# Designing a minibinder for ribosome-binding factor A

A tyrosine, its broad ring tipped with a hydroxyl group, juts from a helix at the site studied here on ribosome-binding factor A from Ezakiella. Facing it is a helical minibinder of 94 residues. All structures and binding effects below are computed, not measured.

Target: MDRRRQERINAEIKKVIAGALRDMKDPNVSSLTSVTEVSITNDLSFCDVKFSILGNNKEKNKIIETLKNAEGYFKTKIAKSISIRQVPELRIMLDDSIEYADHINSILKTLNIKHNDDNPLDEIEDYSNGEKYQNDDDFGRE

Starting binder: SPLLILKIIFKEVLKIAKKLGLSKKIVKMIKNTMKEIIKLAKKGKSEDDVGEYLASSFVKVAKEAKDDKEHTNVFYVGRLMQAGIEFYFKLKNQ

Each variant makes substitutions in the baseline, the best binder so far. Substitutions always belong to the binder, and target residues are marked as such.

## 1. F75Q + G84Y

F75, on binder helix 4, lies against target L32, T33, S34, S52, I53 and L54. G84 grazes target I104. Is this variant a weaker or stronger partner?

Prediction: Much weaker, it appears. Q75 hydrogen-bonds to the backbone of target S31 and T33, while Y84 meets target H103 and I104. The binder shifts, and Y76 loses its hydrogen bond to target H103. Lost nonpolar packing at 75 or crowding at 84 could be responsible.

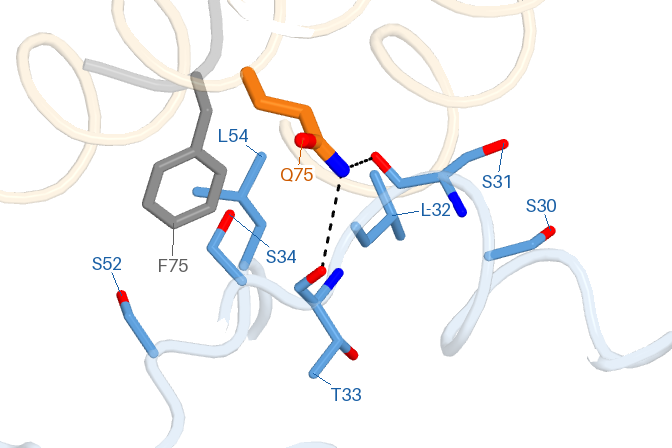
F75Q near target S31, T33 and S52, with the old side chain gray, the new one orange and target residues blue. Only one of the repeated predictions is pictured each time, with dashes for its possible hydrogen bonds; some don't hold up in repeat predictions, and the text doesn't count them.

## 2. I8K + R79E

I8, on helix 1, touches target L111 and Y127. R79, on helix 4, hydrogen-bonds to target S52 and rests on target L54 and Y100. Does the binder become less sticky?

Prediction: Yes, less sticky. K8 keeps only target L111. E79 retains target S52 and Y100 but loses L54, and the binder moves. Reversing the charge near positive target K60 looks attractive, yet the shorter side chain may pack less well.

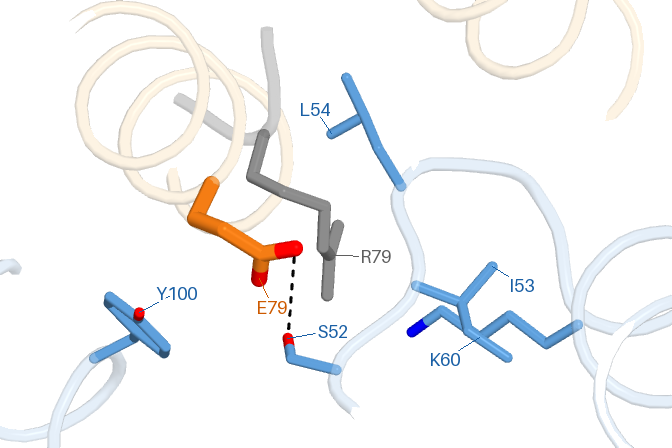
R79E beside target S52, L54, K60 and Y100.

## 3. K31Y + R79Y

K31, on helix 2, touches target F139, and R79 spans target S52, L54 and Y100. Does this variant improve on the baseline?

Prediction: No, a step backward. Y31 meets target I124 instead, and Y79 keeps the packing without the hydrogen bond. The binder shifts, drawing L80 and A83 off target Y100. A rigid ring may suit 79 less than a flexible chain, though K31Y could contribute.

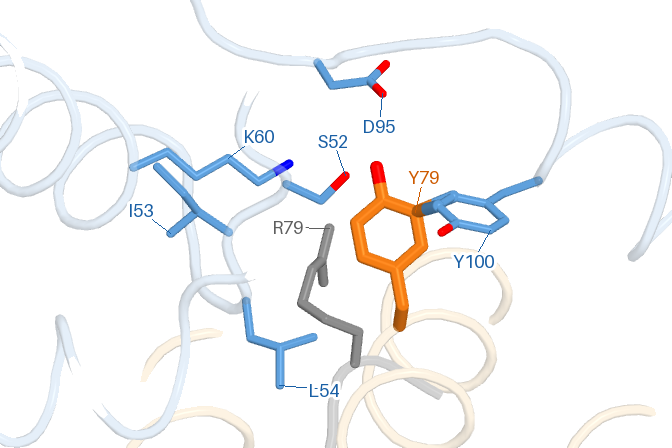
R79Y beside target S52, L54 and Y100.

## 4. I5L + K18Y

On helix 1, I5 brushes target L108 and K18 forms a salt bridge with target D137. How would you rate this change?

Prediction: Neutral, most likely. L5 stays marginal, Y18 finds no lasting partner, and the binder repositions. The salt bridge seems dispensable, as exposed ion pairs often are. The baseline stands.

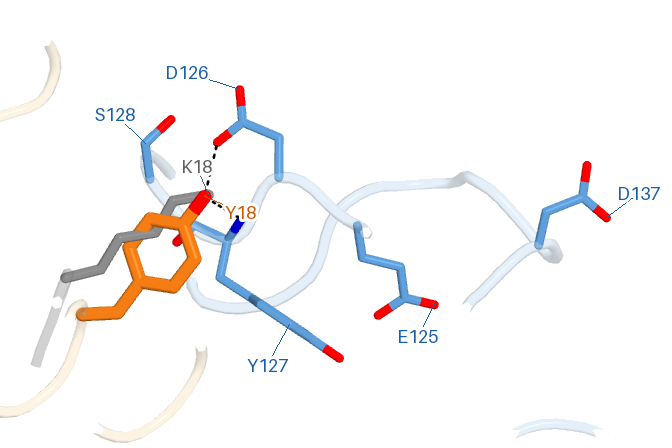
K18Y with target D126, Y127 and D137.

## 5. I8K + E52K

I8 lies against target L111 and Y127, while E52, on helix 3, has no lasting contact. Is this variant a stronger binder?

Prediction: No, it binds about as well. K8 still touches target L111, probably through its hydrocarbon stem, and K52 grazes target N56. This tolerance makes R79E the likelier cause of the loss in variant 2.

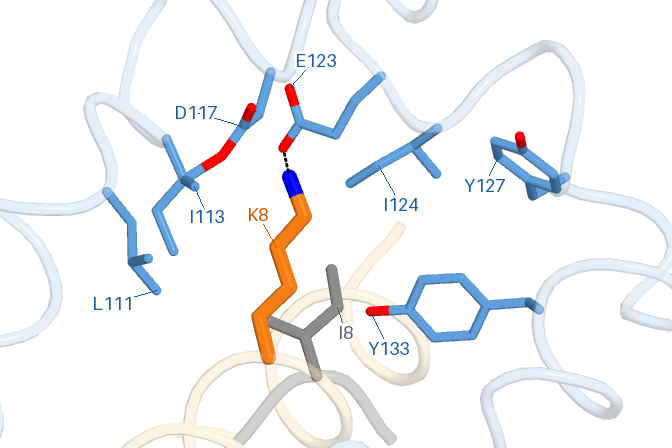
I8K near target L111 and Y127.

## 6. K11E + K42A

K11, on helix 1, rests on target Y127 and F139. K42, on helix 2, has no steady partner. With only these differences, would binding remain the same?

Prediction: Yes, about the same. Neither new residue holds a contact, suggesting that K11 gains little from the target's loop-rich tail.

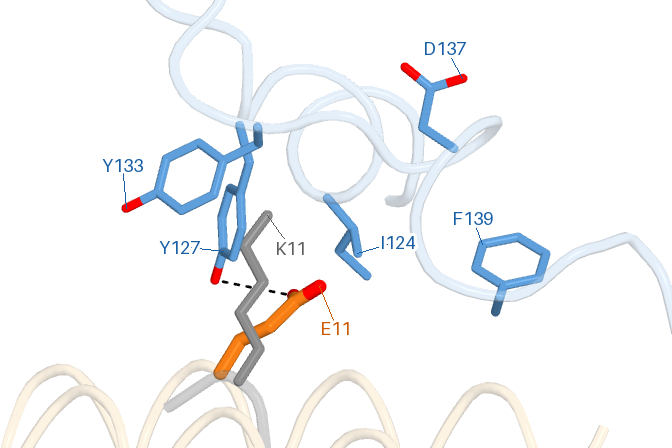
K11E near target Y127 and F139.

## 7. E52K + G84A

E52 makes no steady contact, and G84 just reaches target I104. Is this variant a weaker or stronger partner?

Prediction: Apparently neither. K52 stays free and A84 only skims target I104, which binder F87 no longer packs against. There seems to be room for a methyl group at 84, but no reward.

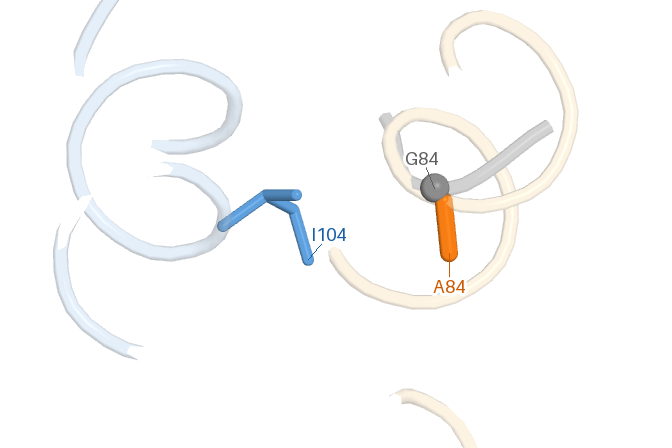
G84A beside target I104.

## 8. K42N + A83I

K42 is unengaged, while A83, on helix 4, sits against target Y100. Does the binder become less sticky?

Prediction: Yes, far less sticky. N42 touches nothing steadily, and I83 reaches target Y100 and I104. The binder shifts, H71 loses its backbone hydrogen bond to target S30, and F87 leaves target I104. Since 42 tolerated alanine, the likelier cause is branched isoleucine wedging into a tight space.

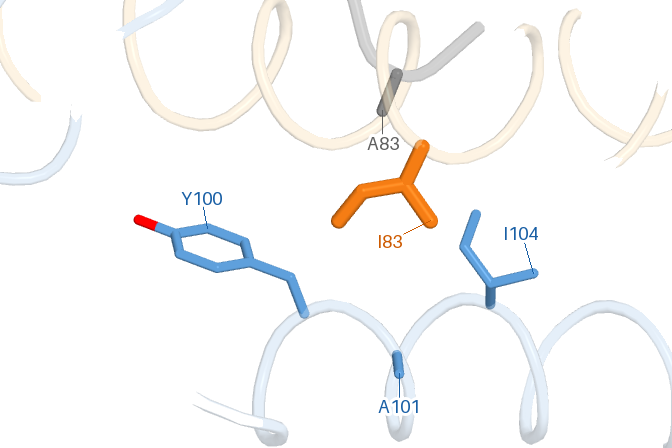
A83I against target Y100 and I104.

## 9. A62Q + H71K

A62, on helix 3, touches target S31. H71, on helix 4, contacts target R22 and S31 and hydrogen-bonds to the backbone of target S30 and S31. Does this variant improve on the baseline?

Prediction: Yes, an improvement. Q62 keeps the packing and adds a hydrogen bond to the backbone of target S31, while K71 has no steady contact. Glutamine's amide may serve this backbone better than histidine did, but the two effects cannot be separated. Both substitutions enter the baseline.

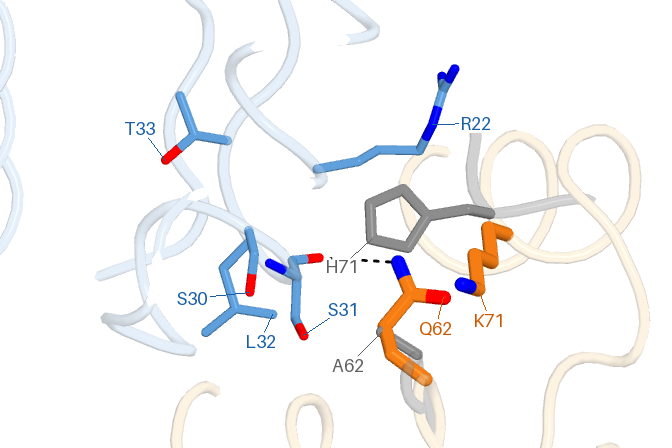
A62Q and H71K around target R22, S30 and S31.

## 10. K7Q + F10I

On helix 1, K7 skims target F139 and G140, and F10 packs against target F139. How would you rate this change?

Prediction: Neutral, most likely. Both positions lose contact, the binder moves, and M34 and I38 also part from target F139. This hydrophobic cluster apparently contributes little.

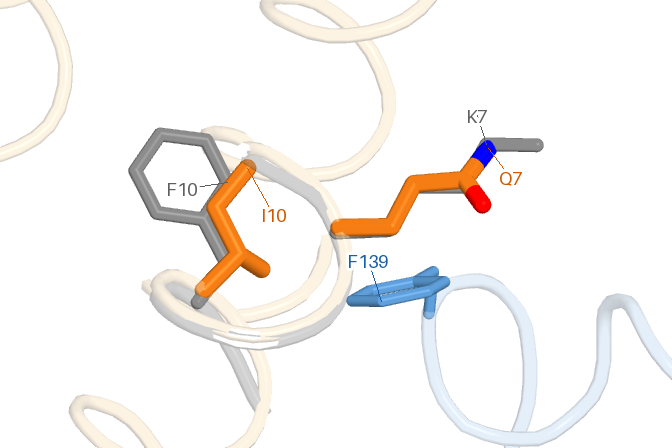
K7Q and F10I near target F139, with the old binder laid onto the new pose.

## 11. K19R + L54A

K19, on helix 1, has no steady partner. Binder L54, on helix 3, touches the target's own L54. Is this variant a stronger binder?

Prediction: No, it binds about as well. R19 stays free and A54 loses the contact. Binder neighbors that also reach this target leucine may make up for it.

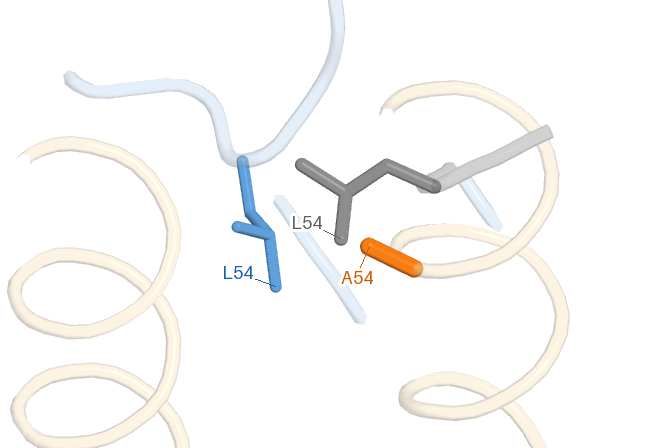
Binder L54A opposite target L54.

## 12. K71W + Y76G

K71 has no lasting contact. Y76, also on helix 4, lies against target Y100 and H103 and hydrogen-bonds to the latter. With only these differences, would binding remain the same?

Prediction: No, it would increase. W71 covers target R22, S31 and S34, and binder V59 now reaches target S31. G76 merely grazes target Y100. The broad indole plausibly supplies missing packing, although removing the tyrosine might also ease the fit. Both substitutions are carried forward.

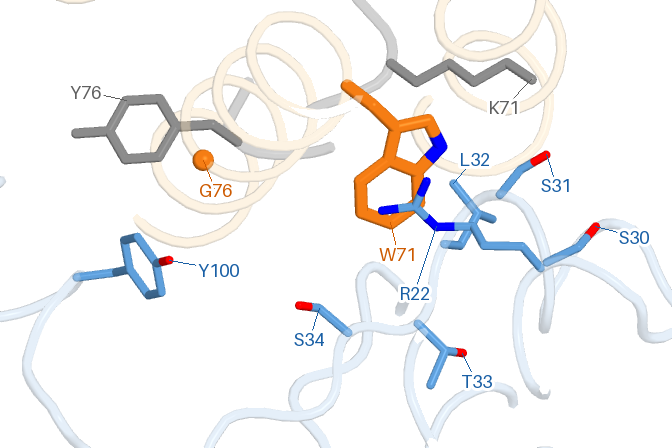
K71W and Y76G with target R22, S31, S34 and Y100.

## 13. E52S + G78Y

E52 now brushes target N56, and G78, on helix 4, brushes target L54. Is this variant a weaker or stronger partner?

Prediction: Much weaker, it appears. S52 remains peripheral and Y78 presses on target L54. The binder shifts, gaining a salt bridge from E86 to target K60 but losing contacts with target P27 and F139. Position 52 has tolerated change, so crowding at 78 is the more plausible cause.

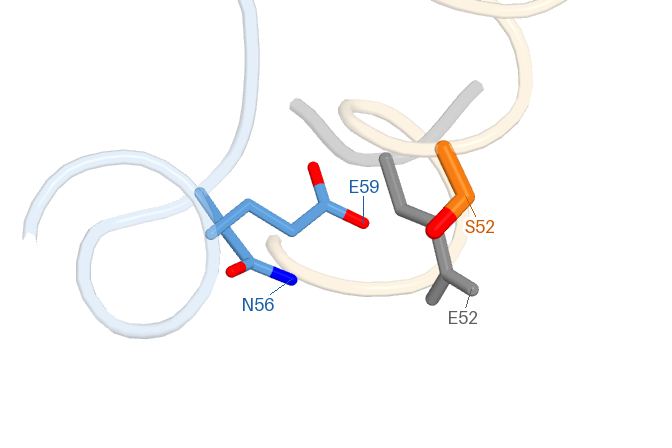
E52S near target N56 and E59.

## 14. E12D + Q62F

E12, on helix 1, touches target I107. Q62 rests on target S31 and hydrogen-bonds to its backbone. Does the binder become less sticky?

Prediction: Yes, far less sticky. D12 keeps its contact. F62 touches target S31 and L54 but cannot make the hydrogen bond, and W71 loses target S31. The ring probably disturbs this polar corner, though E12D may share the blame.

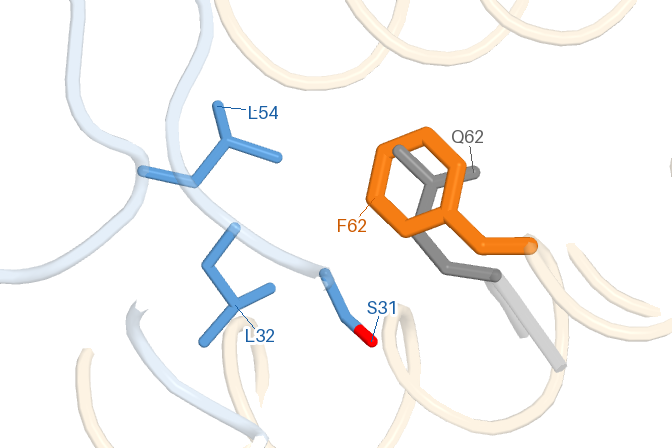
Q62F among target S31, L32 and L54.

## 15. L4Q + L54V

L4, on helix 1, contacts target L121, and binder L54 contacts target L54. Does this variant improve on the baseline?

Prediction: No, roughly equal. Q4 just reaches target E142, and V54 only skims target L54. Neither binder leucine seems essential.

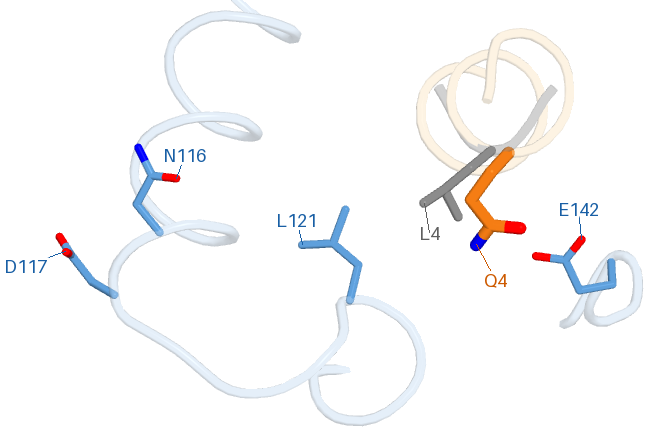
L4Q near target L121 and E142.

## 16. I8M + L54Q

I8 rests on target L111, and binder L54 on target L54. How would you rate this change?

Prediction: Neutral, most likely. Methionine, also nonpolar, preserves the contact with target L111, while Q54 largely withdraws. Binder Q82 gains a backbone hydrogen bond to target G55 without evident benefit.

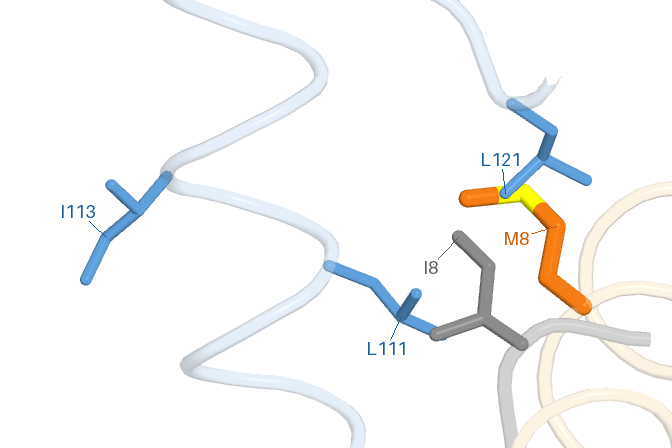
I8M near target L111 and I113.

## 17. E52K + F75V

E52 grazes target N56, and F75 covers target L32, T33, S34, S52 and I53. Is this variant a stronger binder?

Prediction: No, it binds about as well. K52 is free, and V75 keeps target T33, S52 and I53. New hydrogen bonds from W71 and R79 to the backbone of target T33 and I53, respectively, may offset the smaller side chain. A ring at 75 seems optional.

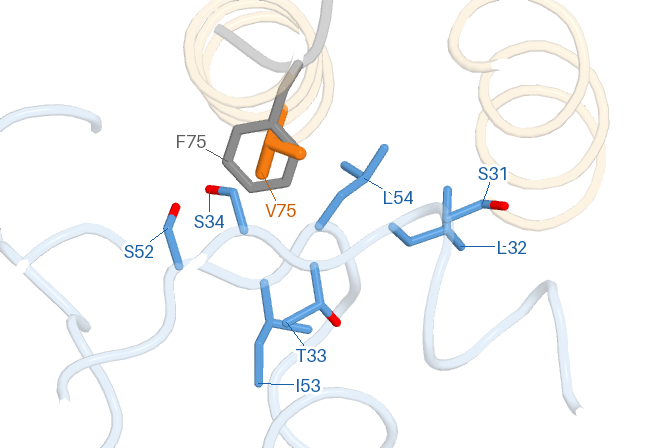
F75V facing target T33, S52 and I53.

## 18. G51I + R79K

G51, on helix 3, brushes target N56. R79 hydrogen-bonds to target S52 and lies on target L54 and Y100. With only these differences, would binding remain the same?

Prediction: No, it would increase. I51 packs against target G55 and N56. K79 keeps its packing and hydrogen-bonds to the backbone of target I53 instead, while Q82 bonds to that of target G55. Better coverage of this loop, the slimmer lysine, or both may explain the gain. Both substitutions are kept.

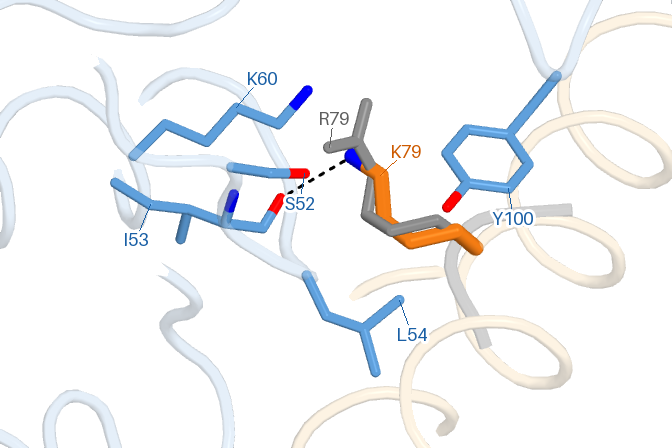
R79K beside target I53, L54, K60 and Y100.

## What this target wants

Variant 18 is the best design, predicted to bind far better than the start, with a confidently modelled interface. It carries G51I + A62Q + H71W + Y76G + R79K.

Final binder: SPLLILKIIFKEVLKIAKKLGLSKKIVKMIKNTMKEIIKLAKKGKSEDDVIEYLASSFVKVQKEAKDDKEWTNVFGVGKLMQAGIEFYFKLKNQ

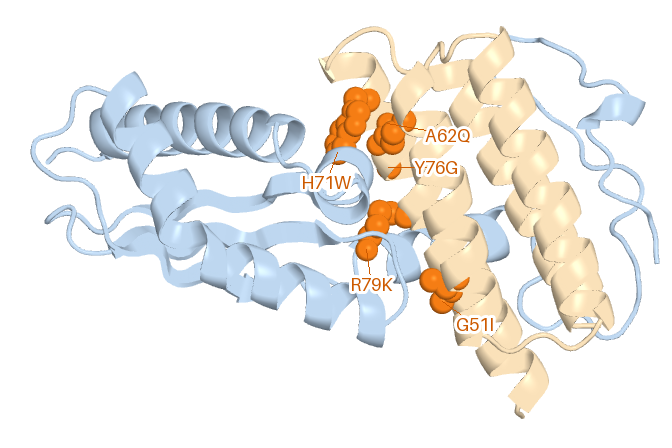
The final complex, target pale blue and binder pale orange, with side chains that differ from the start as orange spheres.

Because substitutions come in pairs, individual roles remain inferences. The predictions favor an interface carried by binder helices 3 and 4. Around target R22 and S31, they favor a broad aromatic at binder 71 and a hydrogen-bonding glutamine at 62. Against the target's strands, binder 75 suits a nonpolar side chain, large or modest. Binder 79 suits a long, flexible, positive residue lying on target L54 and Y100, despite nearby target K60. Isoleucine at 51 covers the target's G55 and N56 loop, and glycine suffices at 76.

The predictions favor keeping binder 78, 83 and 84 small, since bulk there accompanies large losses and a displaced binder. They also argue against phenylalanine at 62, glutamate or tyrosine at 79, and possibly glutamine at 75. Binder 8, 52 and 54 are forgiving, and the tested contacts with the target's tail appear to add little.